The target is the large ribosomal subunit protein uL23 of Neisseria meningitidis serogroup A / serotype 4A.

Target sequence: MGMNQQRLTQVILAPIVSEKSNVLAEKRNQMTFKVLANATKPEIKAAVELLFGVQVASVTTVTTKGKTKRFGRTLGRRSDVKKAYVSLAAGQELDLEAAAAAADKE

Starting binder sequence: PSPAEIAAEQAVADRRLIAEQVAAVDDPDERRLVHPILLRVNRGDYDDEYLSRLSPYKRRLFLMWPIIYKTKRRILRPIAAAQHQ

Backbone model:
Amino acid sequence: MGMNQQRLTQVILAPIVSEKSNVLAEKRNQMTFKVLANATKPEIKAAVELLFGVQVASVTTVTTKGKTKRFGRTLGRRSDVKKAYVSLAAGQELDLEAAAAAADKE
Amino acid sequence: PSPAEIAAEQAVADRRLIAEQVAAVDDPDERRLVHPILLRVNRGDYDDEYLSRLSPYKRRLFLMWPIIYKTKRRILRPIAAAQHQ
């Protein structure tokens, strides 16, 4: 499976939005997302560029590994959680209203 | 299928996608904000006046989540329709 559009829609699970991340987005052109645990940096870059119509300068990921727990005779494991910190290219300005309008038209 | 049946199937698929996106949010308080936003976006029930009254935090939620939802919906609707055939 390569980086097709269906895969790319699955990579970004949720935006991570807080008062602190809003300030960083405005001052540093940086966005934060919860992503699939098995997503690679090139996939995350492509997915953000697809979703928001922007150029991505860099992607940094942090993965929290799911803990193994015993439930009687069976071992269980929680899902890993991966966050991506996505920096936009210099001079890029995120226009969310324009991105939303483009998403509607296509 | 009739036009009415196609519309009903799309509505079910849209609600399924909304539910999946809401389920990705770990914080229950954030879920309570996001679910109504996606419902309004799906209906087109918002405008610049509505957004202008929101706090910067809620306005960013109302902009970022719909971009993700609408783009996924746009890409996935043709695939779901083809697989239904």

All structures and outcomes described here are model predictions, not experimental measurements.

## Trial 1

The binder, as the initial lead, receives I67→M/T71→M/K72→L in helix 4. I67 packs against target F52, L96, A99 and A100, T71 against target L51, and K72 against target T9 while hydrogen-bonding to the T9 and I12 backbone. The predicted outcome is a large loss of engagement, and the substitutions are dropped. No reliable pose emerges. Losing the lysine's hydrogen bonds may contribute, but no substitution is isolated.

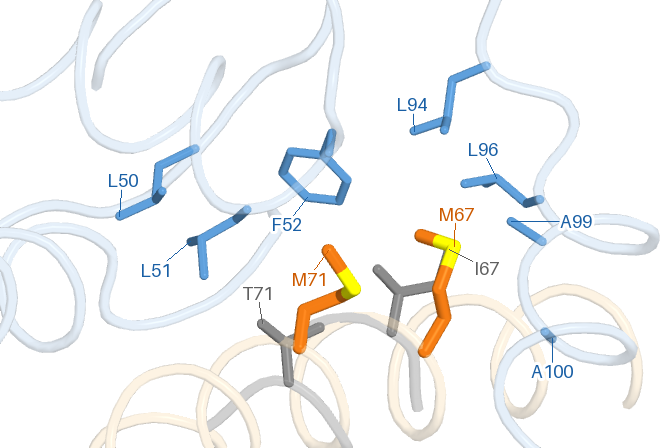
I67→M and T71→M near target L51, F52 and L96, with old side chains gray, new ones orange and target residues blue. Here and below, any dashes link polar atoms that lie close in one sampled model; some don't hold up in repeat predictions, and the text doesn't count them.

## Trial 2

Y57→L replaces a helix 4 tyrosine resting on target V17 and S18. The variant is expected to bind on par with the current lead and is not kept. Leucine preserves both contacts and reaches target N22, suggesting that the ring is dispensable.

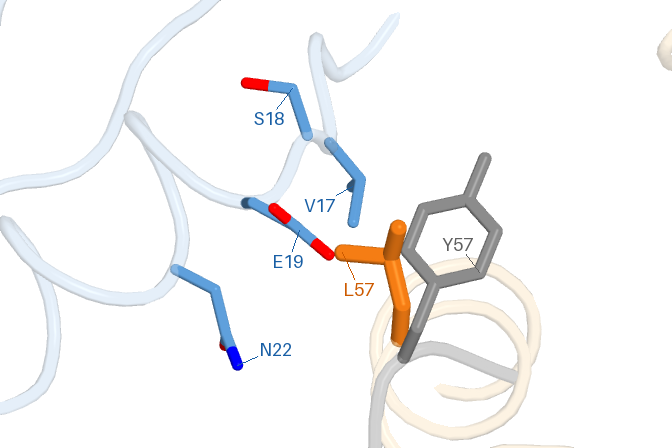
Y57→L beside target V17, S18 and N22.

## Trial 3

I67→V shortens the side chain lying against target F52, L96, A99 and A100. Predicted binding is essentially unchanged, and I67 stays. Valine loses only target L96; the remaining nonpolar packing apparently suffices.

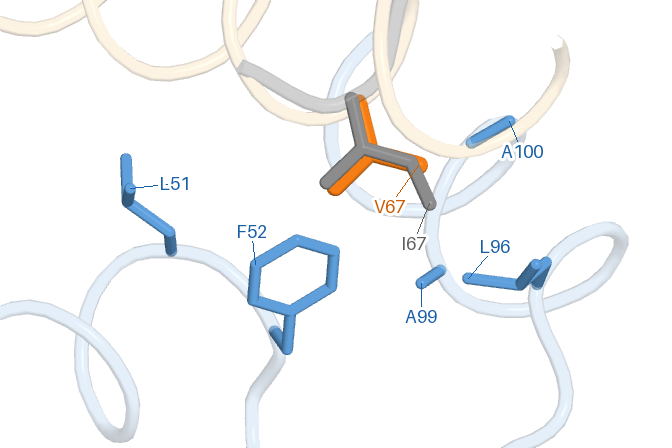
I67→V among target F52, L96, A99 and A100.

## Trial 4

D26→S replaces a loop aspartate that forms a salt bridge with target K34. The computed outcome is no appreciable change, so D26 remains. Serine only grazes the target lysine, implying that this ion pair adds little.

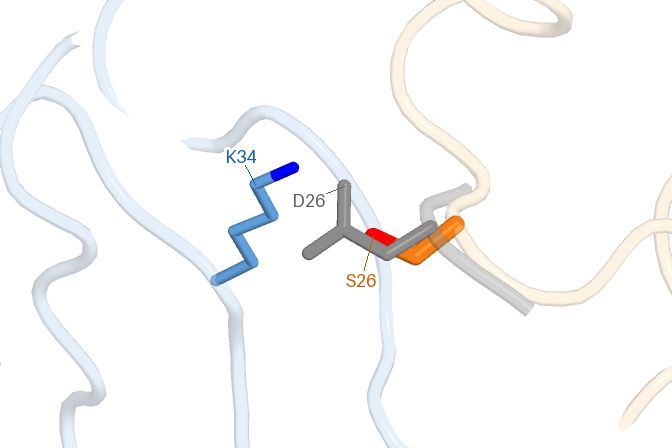
D26→S beside target K34.

## Trial 5

I68→E alters a helix 4 residue packed against target P15, L51 and F52. The variant is predicted to bind more weakly than the current lead and is discarded. Glutamate makes only glancing contacts, and binder Y57 leaves target V17 and S18. A carboxylate probably cannot repay the cost of shedding water on this nonpolar patch.

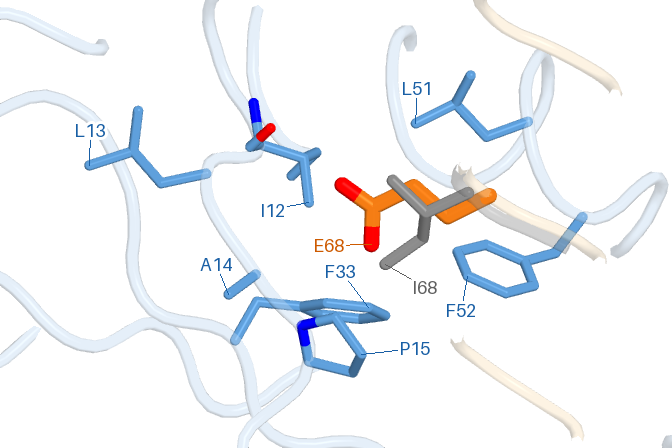
I68→E near target P15, L51 and F52.

## Trial 6

P78→A changes a helix 4 proline with no persistent target contact. Predicted binding increases, and the variant becomes the current lead. Alanine makes no steady contact either, so the interface does not explain the gain. Restoring the backbone NH that proline lacks may stabilize the helix.

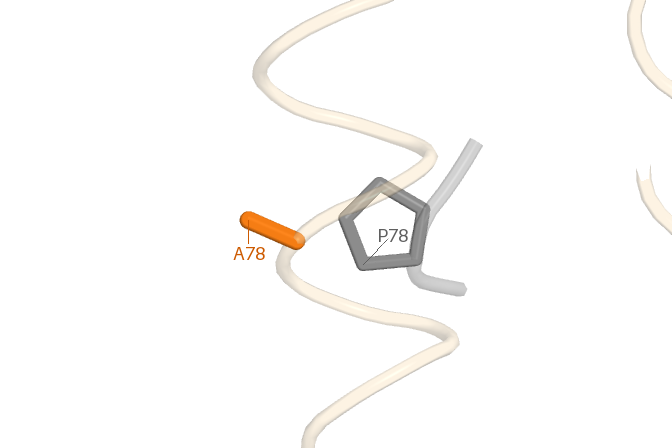
P78→A, with no target residue near enough to be drawn.

## Trial 7

Y57→Q puts a polar amide in place of the ring on target V17 and S18. Modelled engagement is about the same, and tyrosine stays. Glutamine gives up both contacts and merely brushes target N22, so this packing seems to matter little.

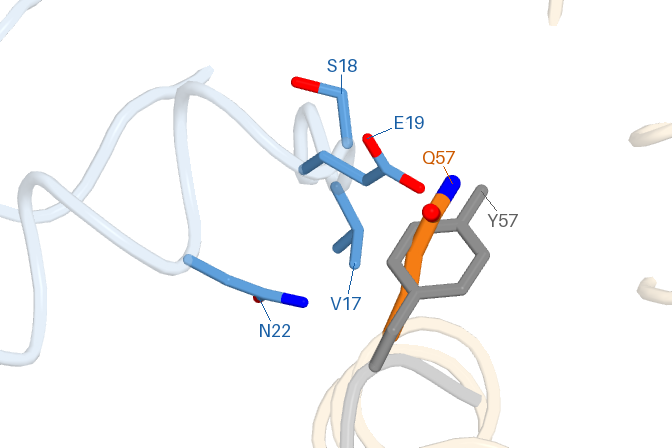
Y57→Q near target V17, S18 and N22.

## Trial 8

Y57→R/I75→L/R77→A falls within helix 4. Y57 touches target V17 and S18, I75 packs against target Q5, T9 and L50, and R77 has no steady partner. The variant is expected to bind more weakly than the current lead and is set aside. R57 hydrogen-bonds to the target V17 backbone, L75 loses target Q5, and A77 remains unengaged. Reduced packing may be responsible, but the effects cannot be separated.

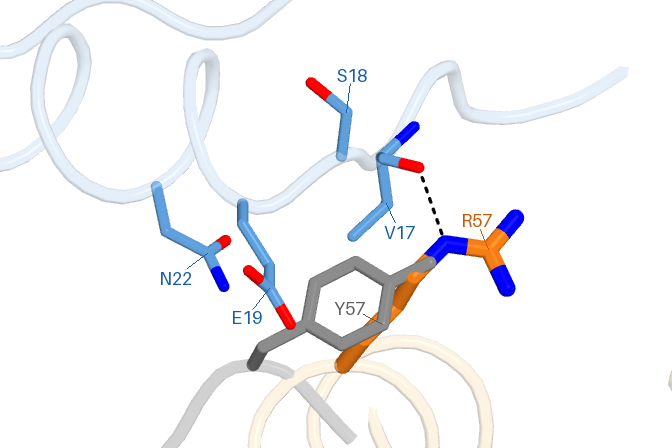
Y57→R near target V17, S18 and E19.

## Trial 9

L61→F/Y69→F/T71→S also falls within helix 4. L61 contacts target V17, T71 contacts target L51, and Y69 has no lasting contact. Computed binding increases, and all three substitutions are carried forward. F61 keeps target V17, F69 remains unengaged, and S71 adds a hydrogen bond to the target L51 backbone. Binder K72 replaces I68 against target L51, and binder I79 gains target Q5. The hydrogen bond is a plausible contributor, though it is not tested alone.

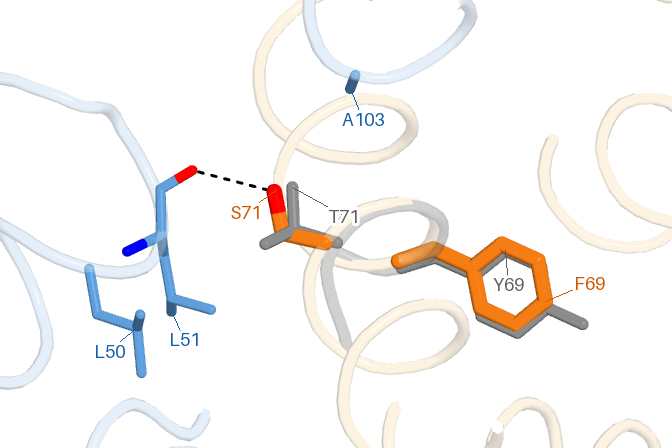
T71→S and Y69→F, shown with target L50, L51 and A103.

## Trial 10

A24→F/Y57→M/W65→I spans helices 1 and 4. A24 packs against target L13 and forms a backbone hydrogen bond with target K34. Y57 now touches target V17, S18, E19 and N22, and W65 covers target A14 and P15. The predicted outcome is a large loss, and the current lead stands. F24 adds target A14, but M57 keeps only target N22 and I65 only target P15. Since position 57 tolerates other replacements, the bulkier residue 24 or the missing tryptophan is the likelier cause.

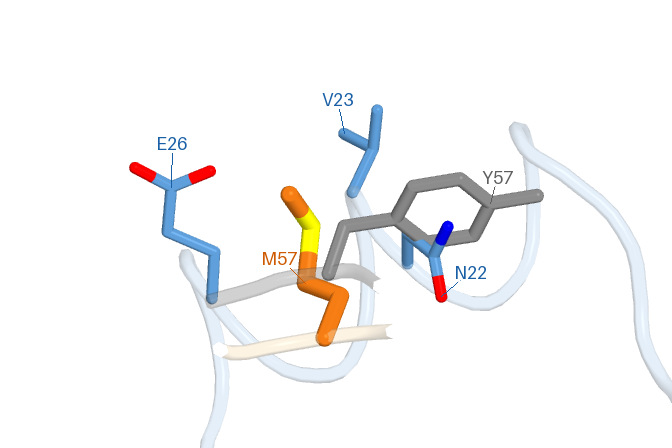
Y57→M near target N22, V23 and E26, with the old binder overlaid on the new pose.

## Trial 11

Y57→I replaces the ring contacting target V17, S18, E19 and N22. The variant should bind, by prediction, on par with the current lead and is not adopted. Isoleucine keeps all but target N22, while binder R74 loses its packing against target E106. Position 57 again appears permissive.

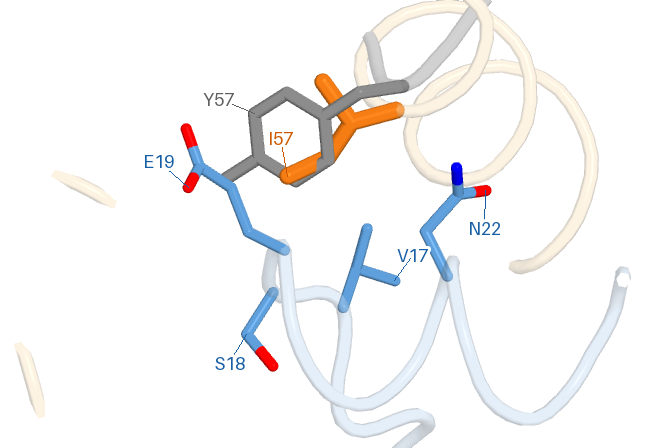
Y57→I beside target V17, S18, E19 and N22.

## Trial 12

I75→E changes the residue packed against target T9 and L50. Predicted binding decreases sharply, and I75 is retained. Glutamate only skims target T9, the pose shifts, and binder Y57 loses target V17, S18 and E19. Isoleucine probably anchors this end of the helix through nonpolar contact that a charged group cannot supply.

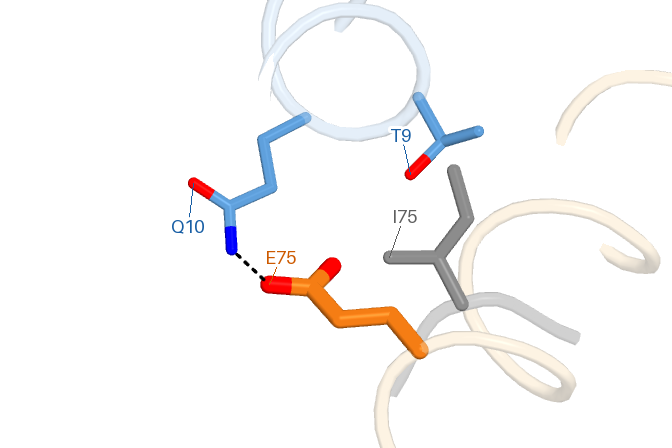
I75→E near target T9 and Q10, with the old binder overlaid on the new pose.

## Trial 13

In F61→L/I67→V/S71→R, F61 starts against target V17 and I67 against target F52, L96, A99 and A100, while S71 packs against target L51 and hydrogen-bonds to its backbone. The modelled outcome is a loss, and the set is dropped. L61 keeps target V17, and V67 loses target L96. R71 bonds to the target L50 backbone instead, touches target L51 and A103, and pairs with target E106, while binder K72 loses target L51. I67→V alone is neutral in an earlier lead, which points tentatively to position 61 or 71.

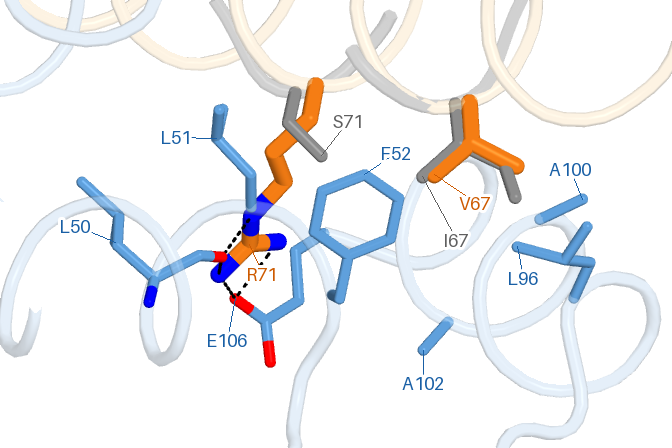
I67→V and S71→R near target L50, L51, F52 and E106.

## Trial 14

K72→R exchanges the lysine that hydrogen-bonds to the backbone of target T9 and I12 and packs against target T9 and L51. The variant is expected to bind far more weakly than the current lead and is discarded. Arginine keeps the hydrogen bonds but loses target L51. Binder A24 and D26 release their partners, while binder Q10, L17 and Q21 find new ones. The broader guanidinium group may fit only if the binder is reseated, so charge alone seems insufficient.

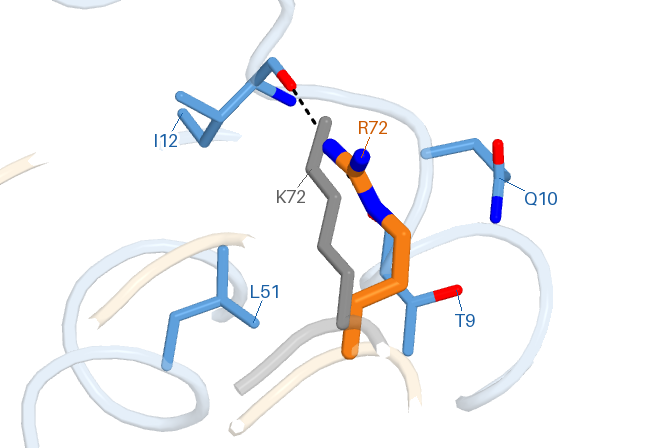
K72→R beside target T9, I12 and L51.

## Trial 15

R59→F/K70→N/R74→M replaces helix 4 residues that form salt bridges with target E97, D104 and E106, respectively. Computed binding decreases greatly, and the current lead is unchanged. F59 merely packs against target E97, N70 touches only target A103, and M74 disengages. Binder I67 also loses target L96. The acidic end of the target probably favors positive partners, though no single bridge is isolated.

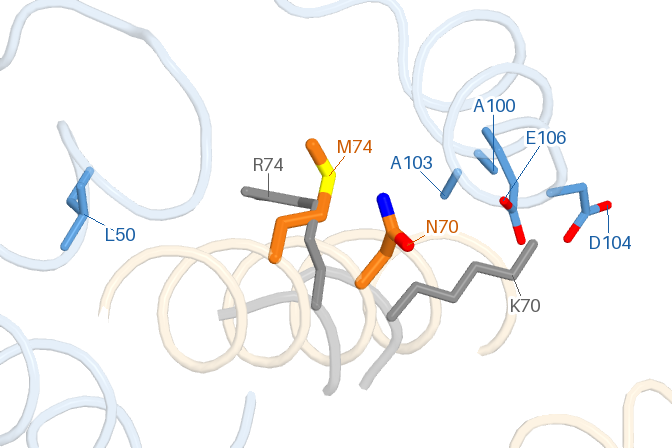
K70→N and R74→M near target A103, D104 and E106.

## Trial 16

In Y57→R/I68→Y/I79→L, Y57 starts against target V17, S18, E19 and N22, I68 against target P15 and F52, and helix 4 residue I79 against target Q5 and Q6. The predicted outcome is a loss, and none is kept. R57 pairs with target E19, L79 preserves its contacts, and Y68 packs more widely and hydrogen-bonds to the backbone of target I12 and L13. Binder K72, however, loses target L51 and its bond to target I12. Tyrosine may crowd the lysine's site.

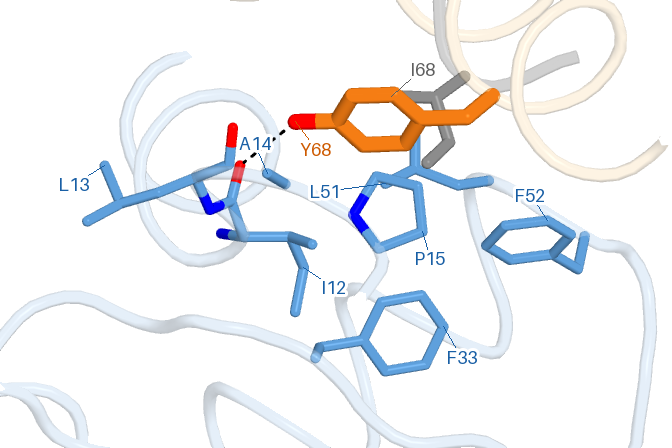
I68→Y among target I12, L13, P15 and F52.

## Trial 17

Y57→W/M64→Q/L76→A lies in helix 4. Y57 contacts target V17, S18, E19 and N22, M64 sits among target P15, F33, F52 and L96, and L76 grazes target Q6 and T9. The variant is predicted to bind more weakly than the current lead and is set aside. W57 keeps target V17 and N22, Q64 loses target F33, and A76 disengages. Despite new polar contacts elsewhere, binder A24 and S71 lose their hydrogen bonds. An amide in the nonpolar pocket is a plausible, unisolated cause.

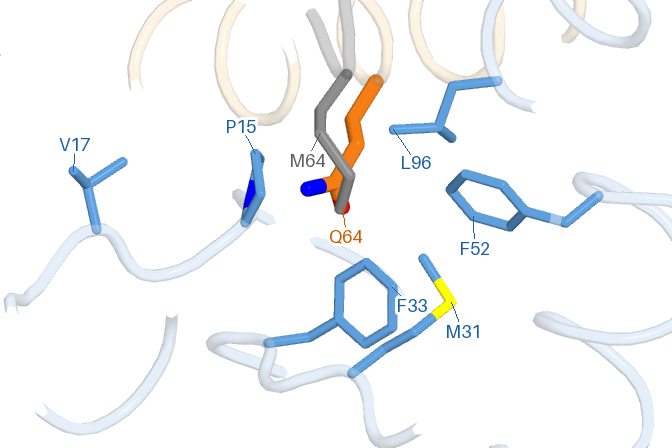
M64→Q among target P15, F33, F52 and L96.

## Trial 18

P66→L replaces a helix 4 proline lacking steady target contact. Predicted binding increases, and the variant becomes the current lead. Leucine packs against target A100, binder Y46 hydrogen-bonds to target D104, and binder R60 and M64 pack against target V17. Binder Y57 loses target E19, and binder K70 loses packing against target D104. Added nonpolar contact and a more regular helix may both contribute.

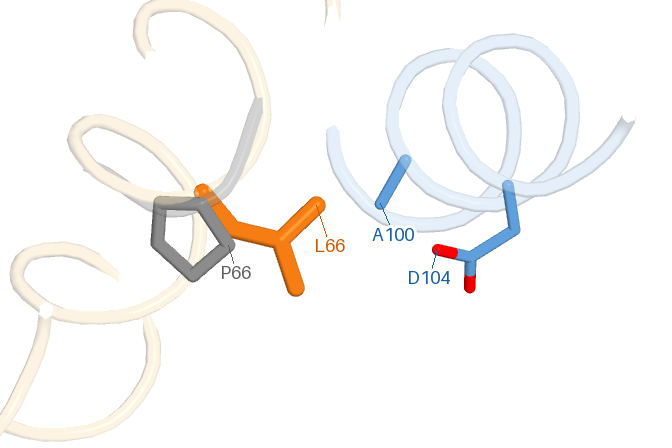
P66→L beside target A100 and D104.

## Trial 19

In A24→W/Y57→L/K70→Y, A24 starts against target L13 with a backbone hydrogen bond to target K34. Y57 packs against target V17 and S18 and bonds to the V17 backbone, and K70 pairs with target D104. The computed outcome is a large loss, and the set is discarded. W24 reaches target L36 and R78 but loses its hydrogen bond, L57 retains only packing, and Y70 rests against target A103 and D104 without a salt bridge. Binder D26 loses target K34, and binder M64 loses target V17. Y57→L alone is neutral in an earlier lead, so positions 24 and 70 are the likelier causes.

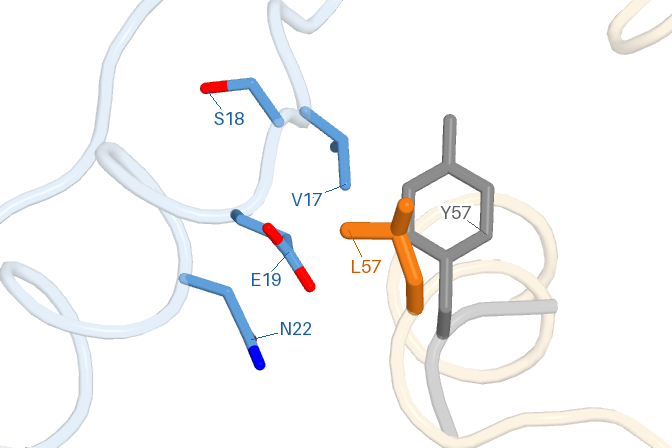
Y57→L near target V17 and S18.

## Final design and target preferences

The best design is the trial 18 variant, carrying L61→F/P66→L/Y69→F/T71→S/P78→A. It has a confidently modelled interface and is predicted to bind far better than the starting binder.

Final sequence: PSPAEIAAEQAVADRRLIAEQVAAVDDPDERRLVHPILLRVNRGDYDDEYLSRLSPYKRRFFLMWLIIFKSKRRILRAIAAAQHQ

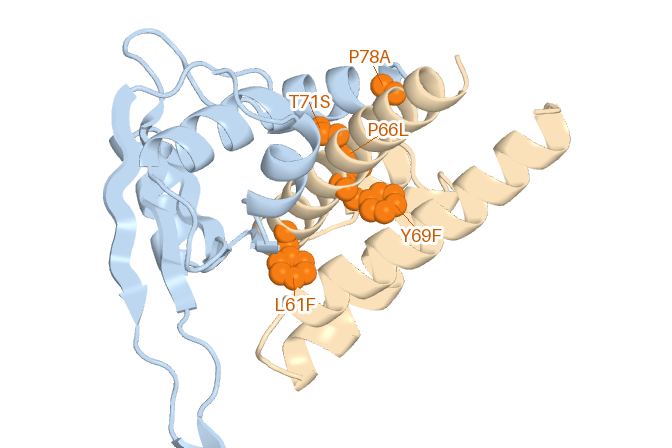
The final complex, with the target pale blue, the binder pale orange and side chains that differ from the start as orange spheres.

The predictions favor a helix 4 that presents nonpolar side chains to the target. Binder M64, W65, I67 and I68 cover the patch around target P15, F33, F52 and L96, flanked by binder F61, L66 and I75. Valine is tolerated at binder position 67, whereas glutamate at 68 or 75 is disfavored. Replacing the prolines at 66 and 78 helps in each case.

Among polar binder residues, the predictions prefer lysine to arginine at 72, where it bonds to the backbone of target T9 and I12. Evidence from combined substitutions also supports serine at 71 against target L51, and positive charges at 59, 70 and 74 opposite target E97, D104 and E106. Large aromatics at binder position 24 appear only in variants predicted to be much weaker, so alanine is the safer choice. Binder positions 26 and 57 tolerate the single substitutions tried but gain nothing from them.